# Mutating a minibinder against a phage tail assembly chaperone

The target was a phage tail assembly chaperone from Pasteurellaceae.

Target sequence: MTQATSILEQLGINLKNEVTIKINDKLDLTFKRDNSAYDEFLNSVTSDNKLVPTKDYLLAIVKPAQREALSELLQFSEIALAIVEKVDSAFKPSFELKIKN

Starting binder sequence: SDEEIERLIREIIRLAAVLQDLRRQFLRILREAPPGDPEGRRQIKRLRRAIRRAYRRLWSVYDQLEAEDRRQERRESQ

Structure prediction before any mutation:
Amino acid sequence: MTQATSILEQLGINLKNEVTIKINDKLDLTFKRDNSAYDEFLNSVTSDNKLVPTKDYLLAIVKPAQREALSELLQFSEIALAIVEKVDSAFKPSFELKIKN
Amino acid sequence: SDEEIERLIREIIRLAAVLQDLRRQFLRILREAPPGDPEGRRQIKRLRRAIRRAYRRLWSVYDQLEAEDRRQERRESQ
């Protein structure tokens, strides 16, 4: 571990690599940050075609064991955009910037 | 130098906040823009470019931070 990495951790800067989204009382989905998958999502999305790239992105980044459960959930088209918004919000950097003296 | 490492860390923090805001704007446009809307198309293209630029800057600053950290480690070992 480099000194720079240690300094970022000490400042509480957390670029979360994995997040868990609660869907209901019986289902949690875990997603892994994947910058390449996000780039493909950005390239594929258009104003005329939003849902397919969004579903593809979510299926690419969800835990492999949960891919089938997510795929069933995404049969309801409206849900894909809601889920990606929650996932993106959960991935935001932690700014627990308590300056330690 | 410790001053350079601190500057690079501050820049990483700034770029992370910029990216967070741009990604939120991008998702908002996806949710709100009607299909085929010319303004929506323009905003998607603009945000795609801005997000990519910000990511390139972030990774460049991260690489500079790692390089500076390695330089300081070598000096301290000599």

Every structure here was computed, and every verdict on binding came from a prediction rather than a measurement.

## Mutant 1: I13L and Q20L

The starting design served as the first baseline, the best design so far against which each mutant was judged. In the binder's first helix, I13 packed against the target's I13 and F95, and Q20 against its K92. Replacing both with leucine left predicted binding about the same. Each leucine kept its predecessor's partners, which suggested that nonpolar packing sufficed at these sites. Neither mutation was kept.

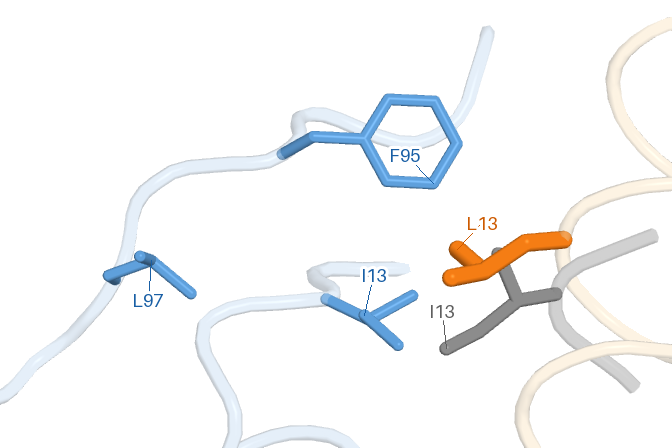
Binder mutation I13L beside target I13, F95 and L97, with the old side chain gray, the new one orange and target residues blue. Throughout, dashed lines are the polar contacts of just the one model drawn; the text goes by what most predictions agree on, which may be fewer bonds.

## Mutant 2: L65A

L65, in the binder's second helix, rested on the target's A4 and was shortened to alanine. The mutant was about as good a predicted binder as the baseline. Its position on the target could not be modelled with confidence, so the contacts offered no explanation. The leucine stayed.

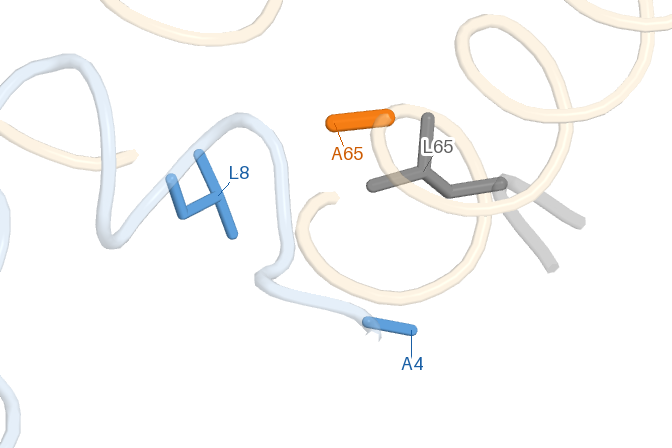
Binder mutation L65A with target A4 and L8.

## Mutant 3: G36A and I51W

G36, in the loop between the binder's helices, made a backbone hydrogen bond to target D48, while I51 in the second helix packed on target L42. Together, G36A and I51W were predicted to weaken binding and were discarded. No reliable model of the complex emerged. Alanine might have restricted the loop, or tryptophan might have been too bulky, but the two effects could not be separated.

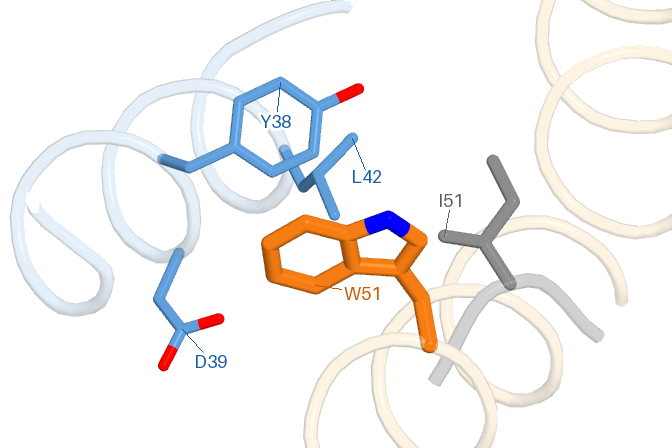
Binder mutation I51W near target Y38, D39 and L42.

## Mutant 4: R52Y

From the second helix, binder R52 formed a salt bridge with target D39 and a hydrogen bond with N43. Exchanging it for tyrosine gave a predicted loss, so arginine was retained. The mutant's placement was uncertain, but tyrosine has no positive charge to offer an aspartate, and losing that pairing was a plausible cause.

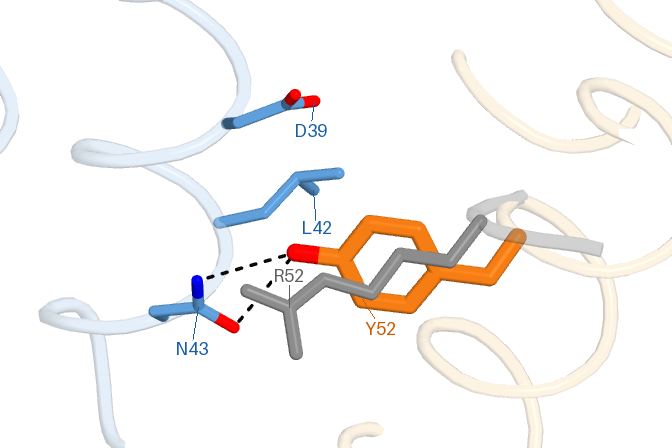
Binder mutation R52Y with target D39, L42 and N43.

## Mutant 5: I13V

Binder I13, which lay against the target's I13 and F95, was trimmed to valine. Predicted binding hardly changed. The valine still reached F95 but no longer touched the target's I13, so the longer reach appeared dispensable. The baseline was unchanged.

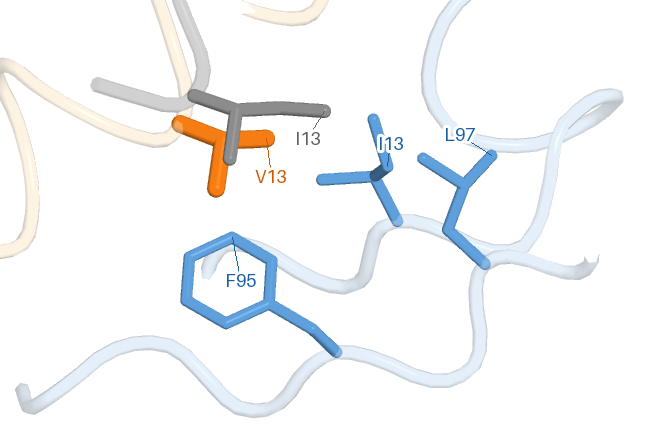
Binder mutation I13V beside target I13, F95 and L97.

## Mutant 6: I12L and R23S

Both positions lay in the binder's first helix. I12 had no consistent contact with the target. R23 packed on target Y38 and D88 and formed a salt bridge with D88, but also sat close to the positively charged target R33. The pair I12L and R23S was predicted to strengthen binding greatly, and this mutant became the baseline.

L12 now packed on target F95, and S23 hydrogen-bonded to D88. The binder also shifted on the target, bringing its I5 against target I7 and its L30 against T46 and L81, while a few other contacts lapsed. Better nonpolar packing and relief of the repulsion between arginines were both reasonable explanations, although neither mutation was tested alone.

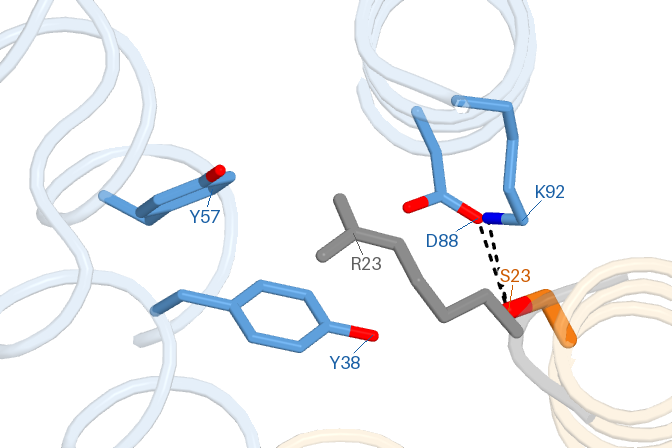
Binder mutation R23S among target Y38, Y57, D88 and K92.

## Mutant 7: L27Y

In the shifted complex, L27 of the binder's first helix packed only on target E85. Changing it to tyrosine produced a large predicted gain, and the mutation was carried forward. The ring lay across target V84, E85 and D88, and the tyrosine also hydrogen-bonded to D88. It probably suited this stretch of helix because it covered more surface than leucine while presenting a polar tip to acidic surroundings.

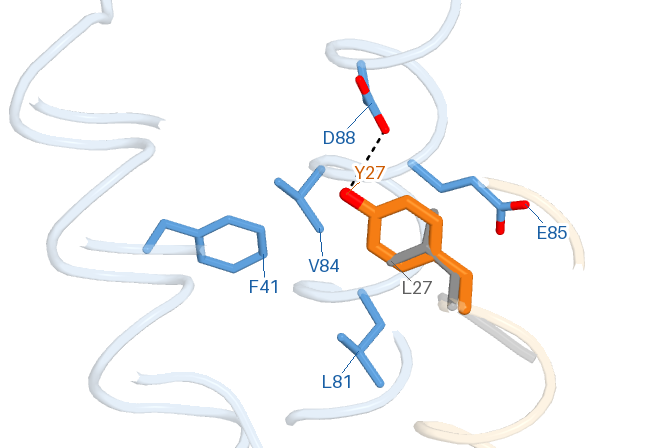
Binder mutation L27Y with target F41, L81, V84, E85 and D88.

## Mutant 8: R31G and R52A

Binder R31, in the first helix, formed a salt bridge with target E85, and R52 engaged target D39 and N43. With glycine and alanine in their respective places, the mutant was a poorer predicted binder and was set aside. G31 only grazed target K50 and L81, and A52 had no lasting contact. The loss agreed with the R52Y result, but the missing bridge to E85 or glycine's tendency to loosen a helix could also have contributed.

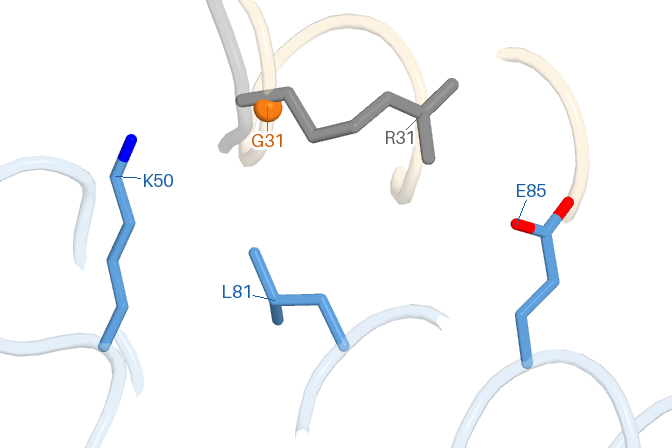
Binder mutation R31G near target K50, L81 and E85.

## Mutant 9: W59L

W59, in the binder's second helix, packed against target L15 and R33. When it was replaced by leucine, predicted binding was stronger, and W59L joined the baseline. The leucine itself merely brushed target L15 and N35. However, binder Y55, one helical turn away, gained hydrogen bonds to target R33 and N35 and packed on N35. Removing the bulky ring may have let this neighbour settle into place. The gain came even though binder Y27 lost its hydrogen bond to D88.

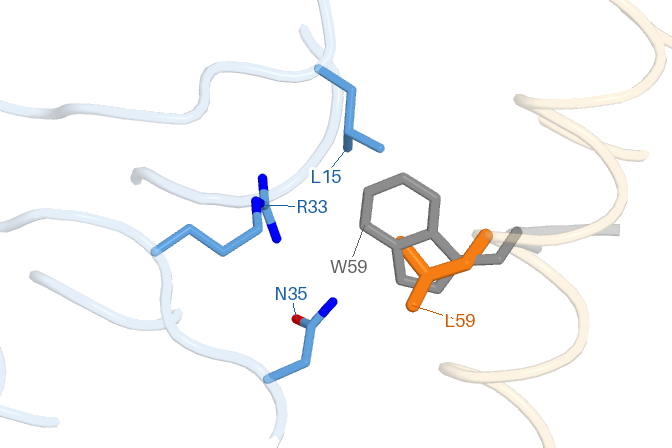
Binder mutation W59L with target L15, R33 and N35.

## Mutant 10: Y27W and Y62K

Binder Y27 covered target V84, E85 and D88, while Y62 in the second helix rested on target L15. Combining Y27W with Y62K made a far poorer predicted binder, and both were dropped. W27 kept the tyrosine's partners, added target F41 and hydrogen-bonded to D88, and K62 still touched L15. Elsewhere, binder I9, L30 and I51 lost their packing on target I13, L81 and L42, respectively. The larger ring may have disturbed the fit, and lysine may have covered L15 less well, but this mutant could not apportion the loss.

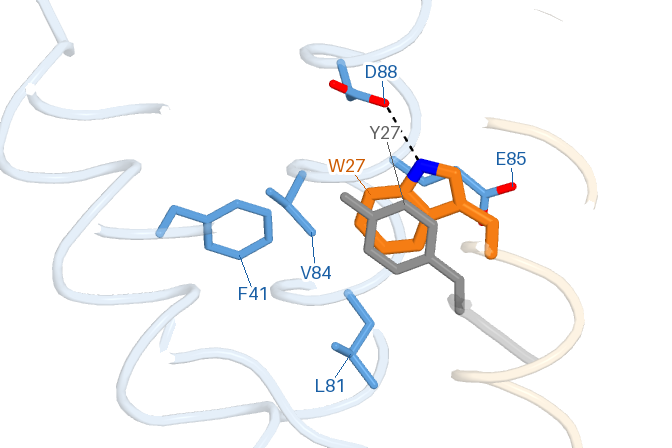
Binder mutation Y27W with target F41, L81, V84, E85 and D88.

## Mutant 11: L58Y and L65Y

In the binder's second helix, L58 packed on target L15 and P93, and L65 now lay against target L8. Turning both into tyrosine was predicted to weaken binding, so the leucines remained. The rings kept those partners, and Y58 added a hydrogen bond to the backbone of target I13. Yet binder I9 and I51 lost packing contacts, and Y55 lost its bond to target R33. One or both rings may have been too large to fit without displacing other parts of the interface.

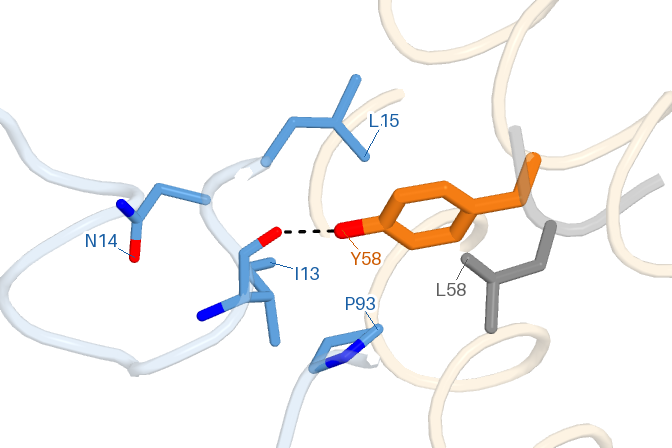
Binder mutation L58Y near target I13, N14, L15 and P93.

## Mutant 12: L19P

L19, in the middle of the binder's first helix, made only glancing contact with target K92. Substituting proline caused a large predicted loss and was rejected. P19 did pack on K92, but binder A16 lost target P93, and other contacts rearranged. Proline lacks the backbone NH needed for helical hydrogen bonding, so it probably distorted a helix that carried much of the interface.

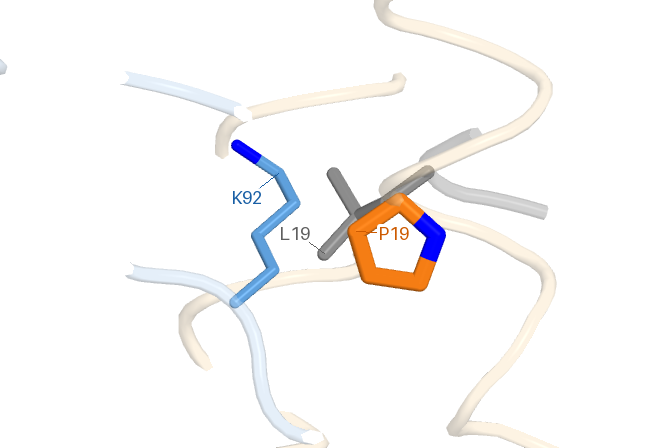
Binder mutation L19P beside target K92.

## Mutant 13: A16Y

The small A16 of the binder's first helix sat against target P93 and F95. With tyrosine there, predicted binding was weaker, and alanine was kept. Y16 packed on K92 and F95 but not P93, and binder S23 lost its hydrogen bond to target D88, although Y27 regained one. The site seemed to favor a side chain small enough to let the helix lie close to the target's loop.

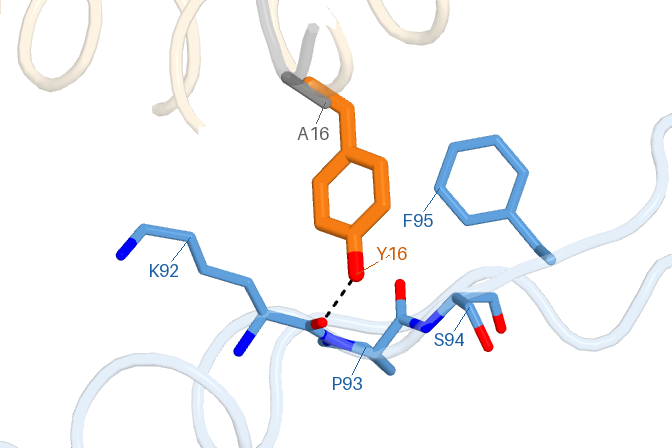
Binder mutation A16Y with target K92, P93, S94 and F95.

## Mutant 14: R70K

Binder R70, late in the second helix, had no persistent partner on the target. Swapping it for lysine made no appreciable difference to predicted binding. K70 likewise found no steady partner, as might be expected of a charge-preserving change away from the main contacts. It was not adopted.

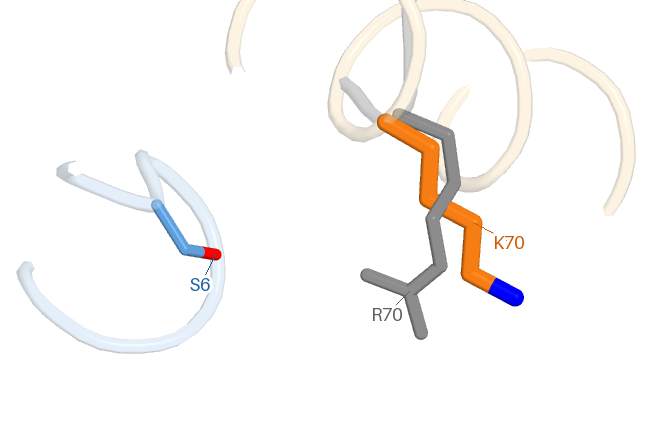
Binder mutation R70K near target S6.

## Mutant 15: L30F and R56K

Binder L30, in the first helix, packed on target V45, T46 and L81 and made a backbone hydrogen bond to K50. R56, in the second helix, formed a salt bridge with target D39. The combination of L30F and R56K was a predicted loss, leaving the baseline in place. F30 kept the backbone bond and gained packing on F41 and K50 but lost T46, while the shorter K56 scarcely reached D39. Crowding by the ring or loss of the salt bridge could each have been responsible.

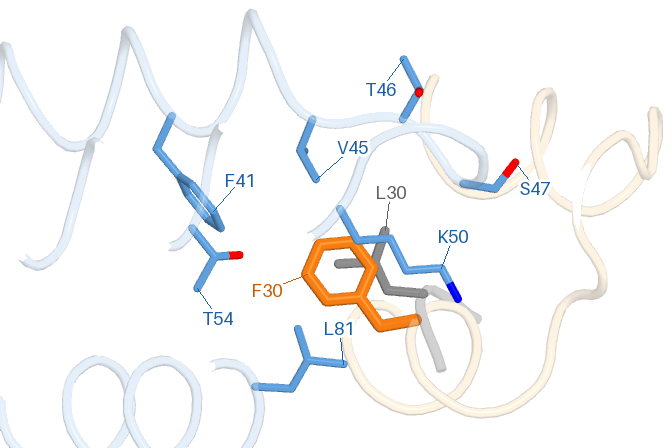
Binder mutation L30F among target F41, V45, T46, S47, K50, T54 and L81.

## Mutant 16: R31A

Binder R31, the salt-bridge partner of target E85, was changed to alanine. Predicted binding stayed about level, and the mutation was not carried forward. A31 made only faint contact with target K50 and L81, while binder Y27 regained its hydrogen bond to D88. The bridge to E85 apparently contributed little overall, so the loss in mutant 8 more likely arose from R52A or from glycine itself.

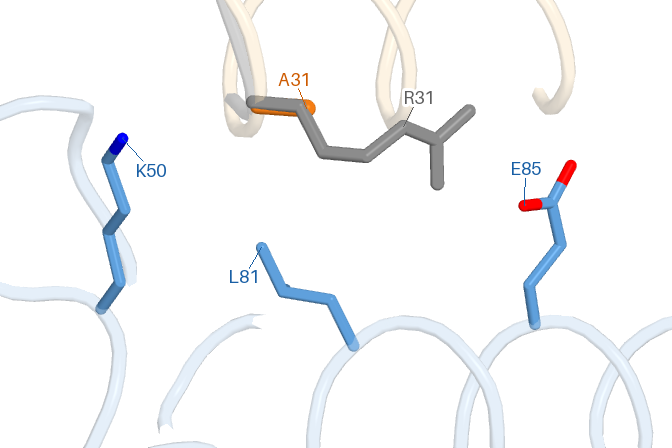
Binder mutation R31A near target K50, L81 and E85.

## Mutant 17: R31S

The same binder arginine, paired with target E85, was next replaced by serine. The predicted effect on binding was negligible. Like alanine, serine only skimmed target K50 and L81, and the bond from binder Y27 to D88 returned. This supported the view that position 31 needed no charge, although R31 remained in the baseline.

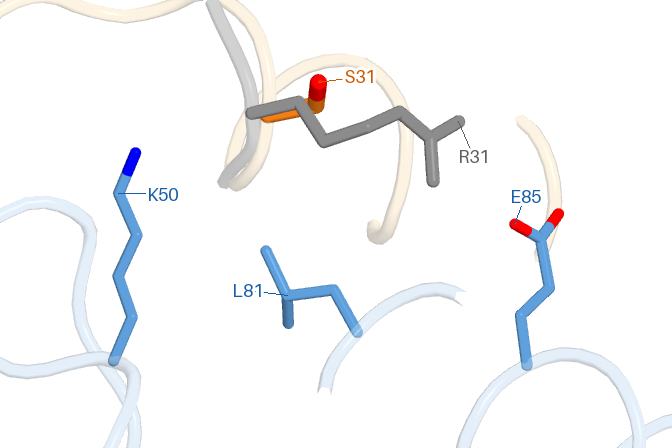
Binder mutation R31S near target K50, L81 and E85.

## Mutant 18: R48K

R48, in the binder's second helix, packed on target L42 and N43 and was mutated to lysine. The mutant was neither a better nor a poorer predicted binder, and was not kept. K48 packed on L42 and hydrogen-bonded to the backbone of L42 and V45, while nearby contacts were both gained and lost. Either long, positively charged side chain seemed able to serve here.

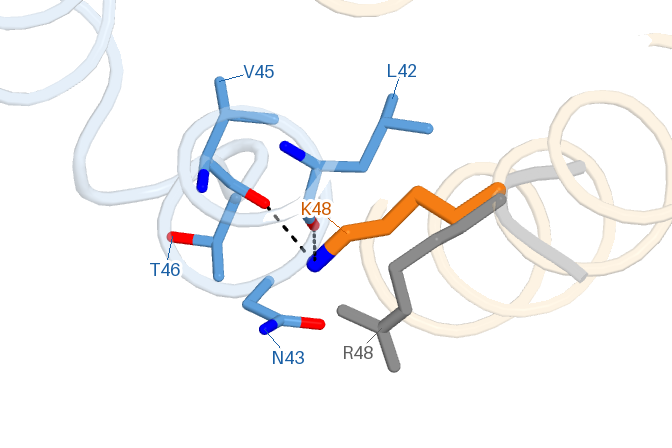
Binder mutation R48K with target L42, N43, V45 and T46.

## Mutant 19: Y27W

Binder Y27, lying across target V84, E85 and D88, was changed to tryptophan, this time alone. The mutation was predicted to weaken binding and was discarded. W27 again reached target F41 and hydrogen-bonded to D88, but binder S23 lost its bond to D88, and L30 lost target T46 and L81. The larger ring appeared to make its contacts at its neighbours' expense. The loss was smaller than in mutant 10, which suggested that Y62K had added to the damage there.

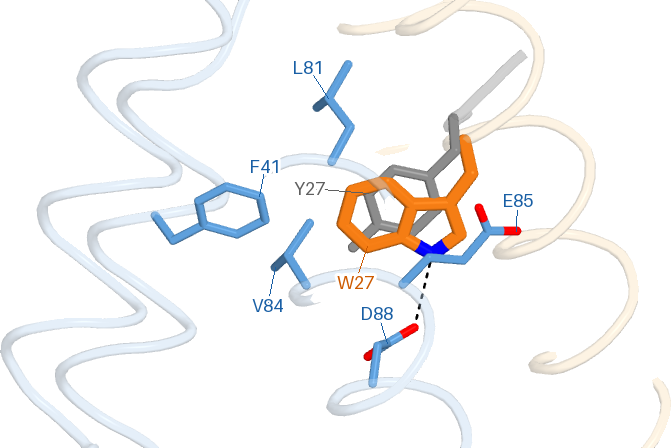
Binder mutation Y27W, made alone, with target F41, L81, V84, E85 and D88.

## The final design: I12L, R23S, L27Y and W59L

The best design overall was mutant 9, a far better predicted binder than the starting design, with a confidently modelled interface.

Final binder sequence: SDEEIERLIRELIRLAAVLQDLSRQFYRILREAPPGDPEGRRQIKRLRRAIRRAYRRLLSVYDQLEAEDRRQERRESQ

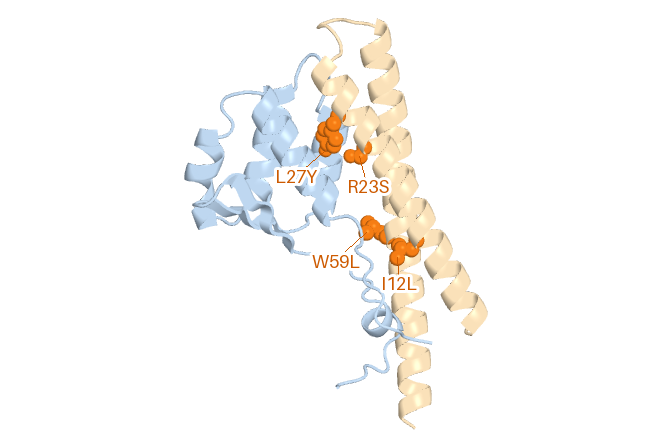
The final complex, with the target pale blue, the binder pale orange and the side chains that differ from the start shown as orange spheres.

## What the predictions favored for this target

The predictions favored close nonpolar packing on the target's P93 and F95, supplied by leucine at binder position 12, an aliphatic residue at 13 and a small alanine at 16. Against the target helix bearing V84, E85 and D88, tyrosine at binder position 27 was preferred to both leucine and tryptophan. Serine at 23, introduced together with L12, bonded to D88 without placing a positive charge near target R33.

In the final model, binder F26, L30 and I51 covered the patch around target L42 and V45, while L58, Y62 and L65 covered target L15 and L8. Binder D69 and E73 added hydrogen bonds near the target's N terminus, though neither was varied. Arginine at binder position 52, facing target D39 and N43, appeared worth keeping, whereas 31 tolerated alanine or serine and 48 accepted lysine. Leucine was favored over tryptophan at 59, probably because it left room for Y55 to reach target R33 and N35.

The predictions argued against proline within the first helix, a large ring at position 16, tryptophan at 27 and paired tyrosines at 58 and 65. A new contact was favorable only when the rest of the interface could accommodate it.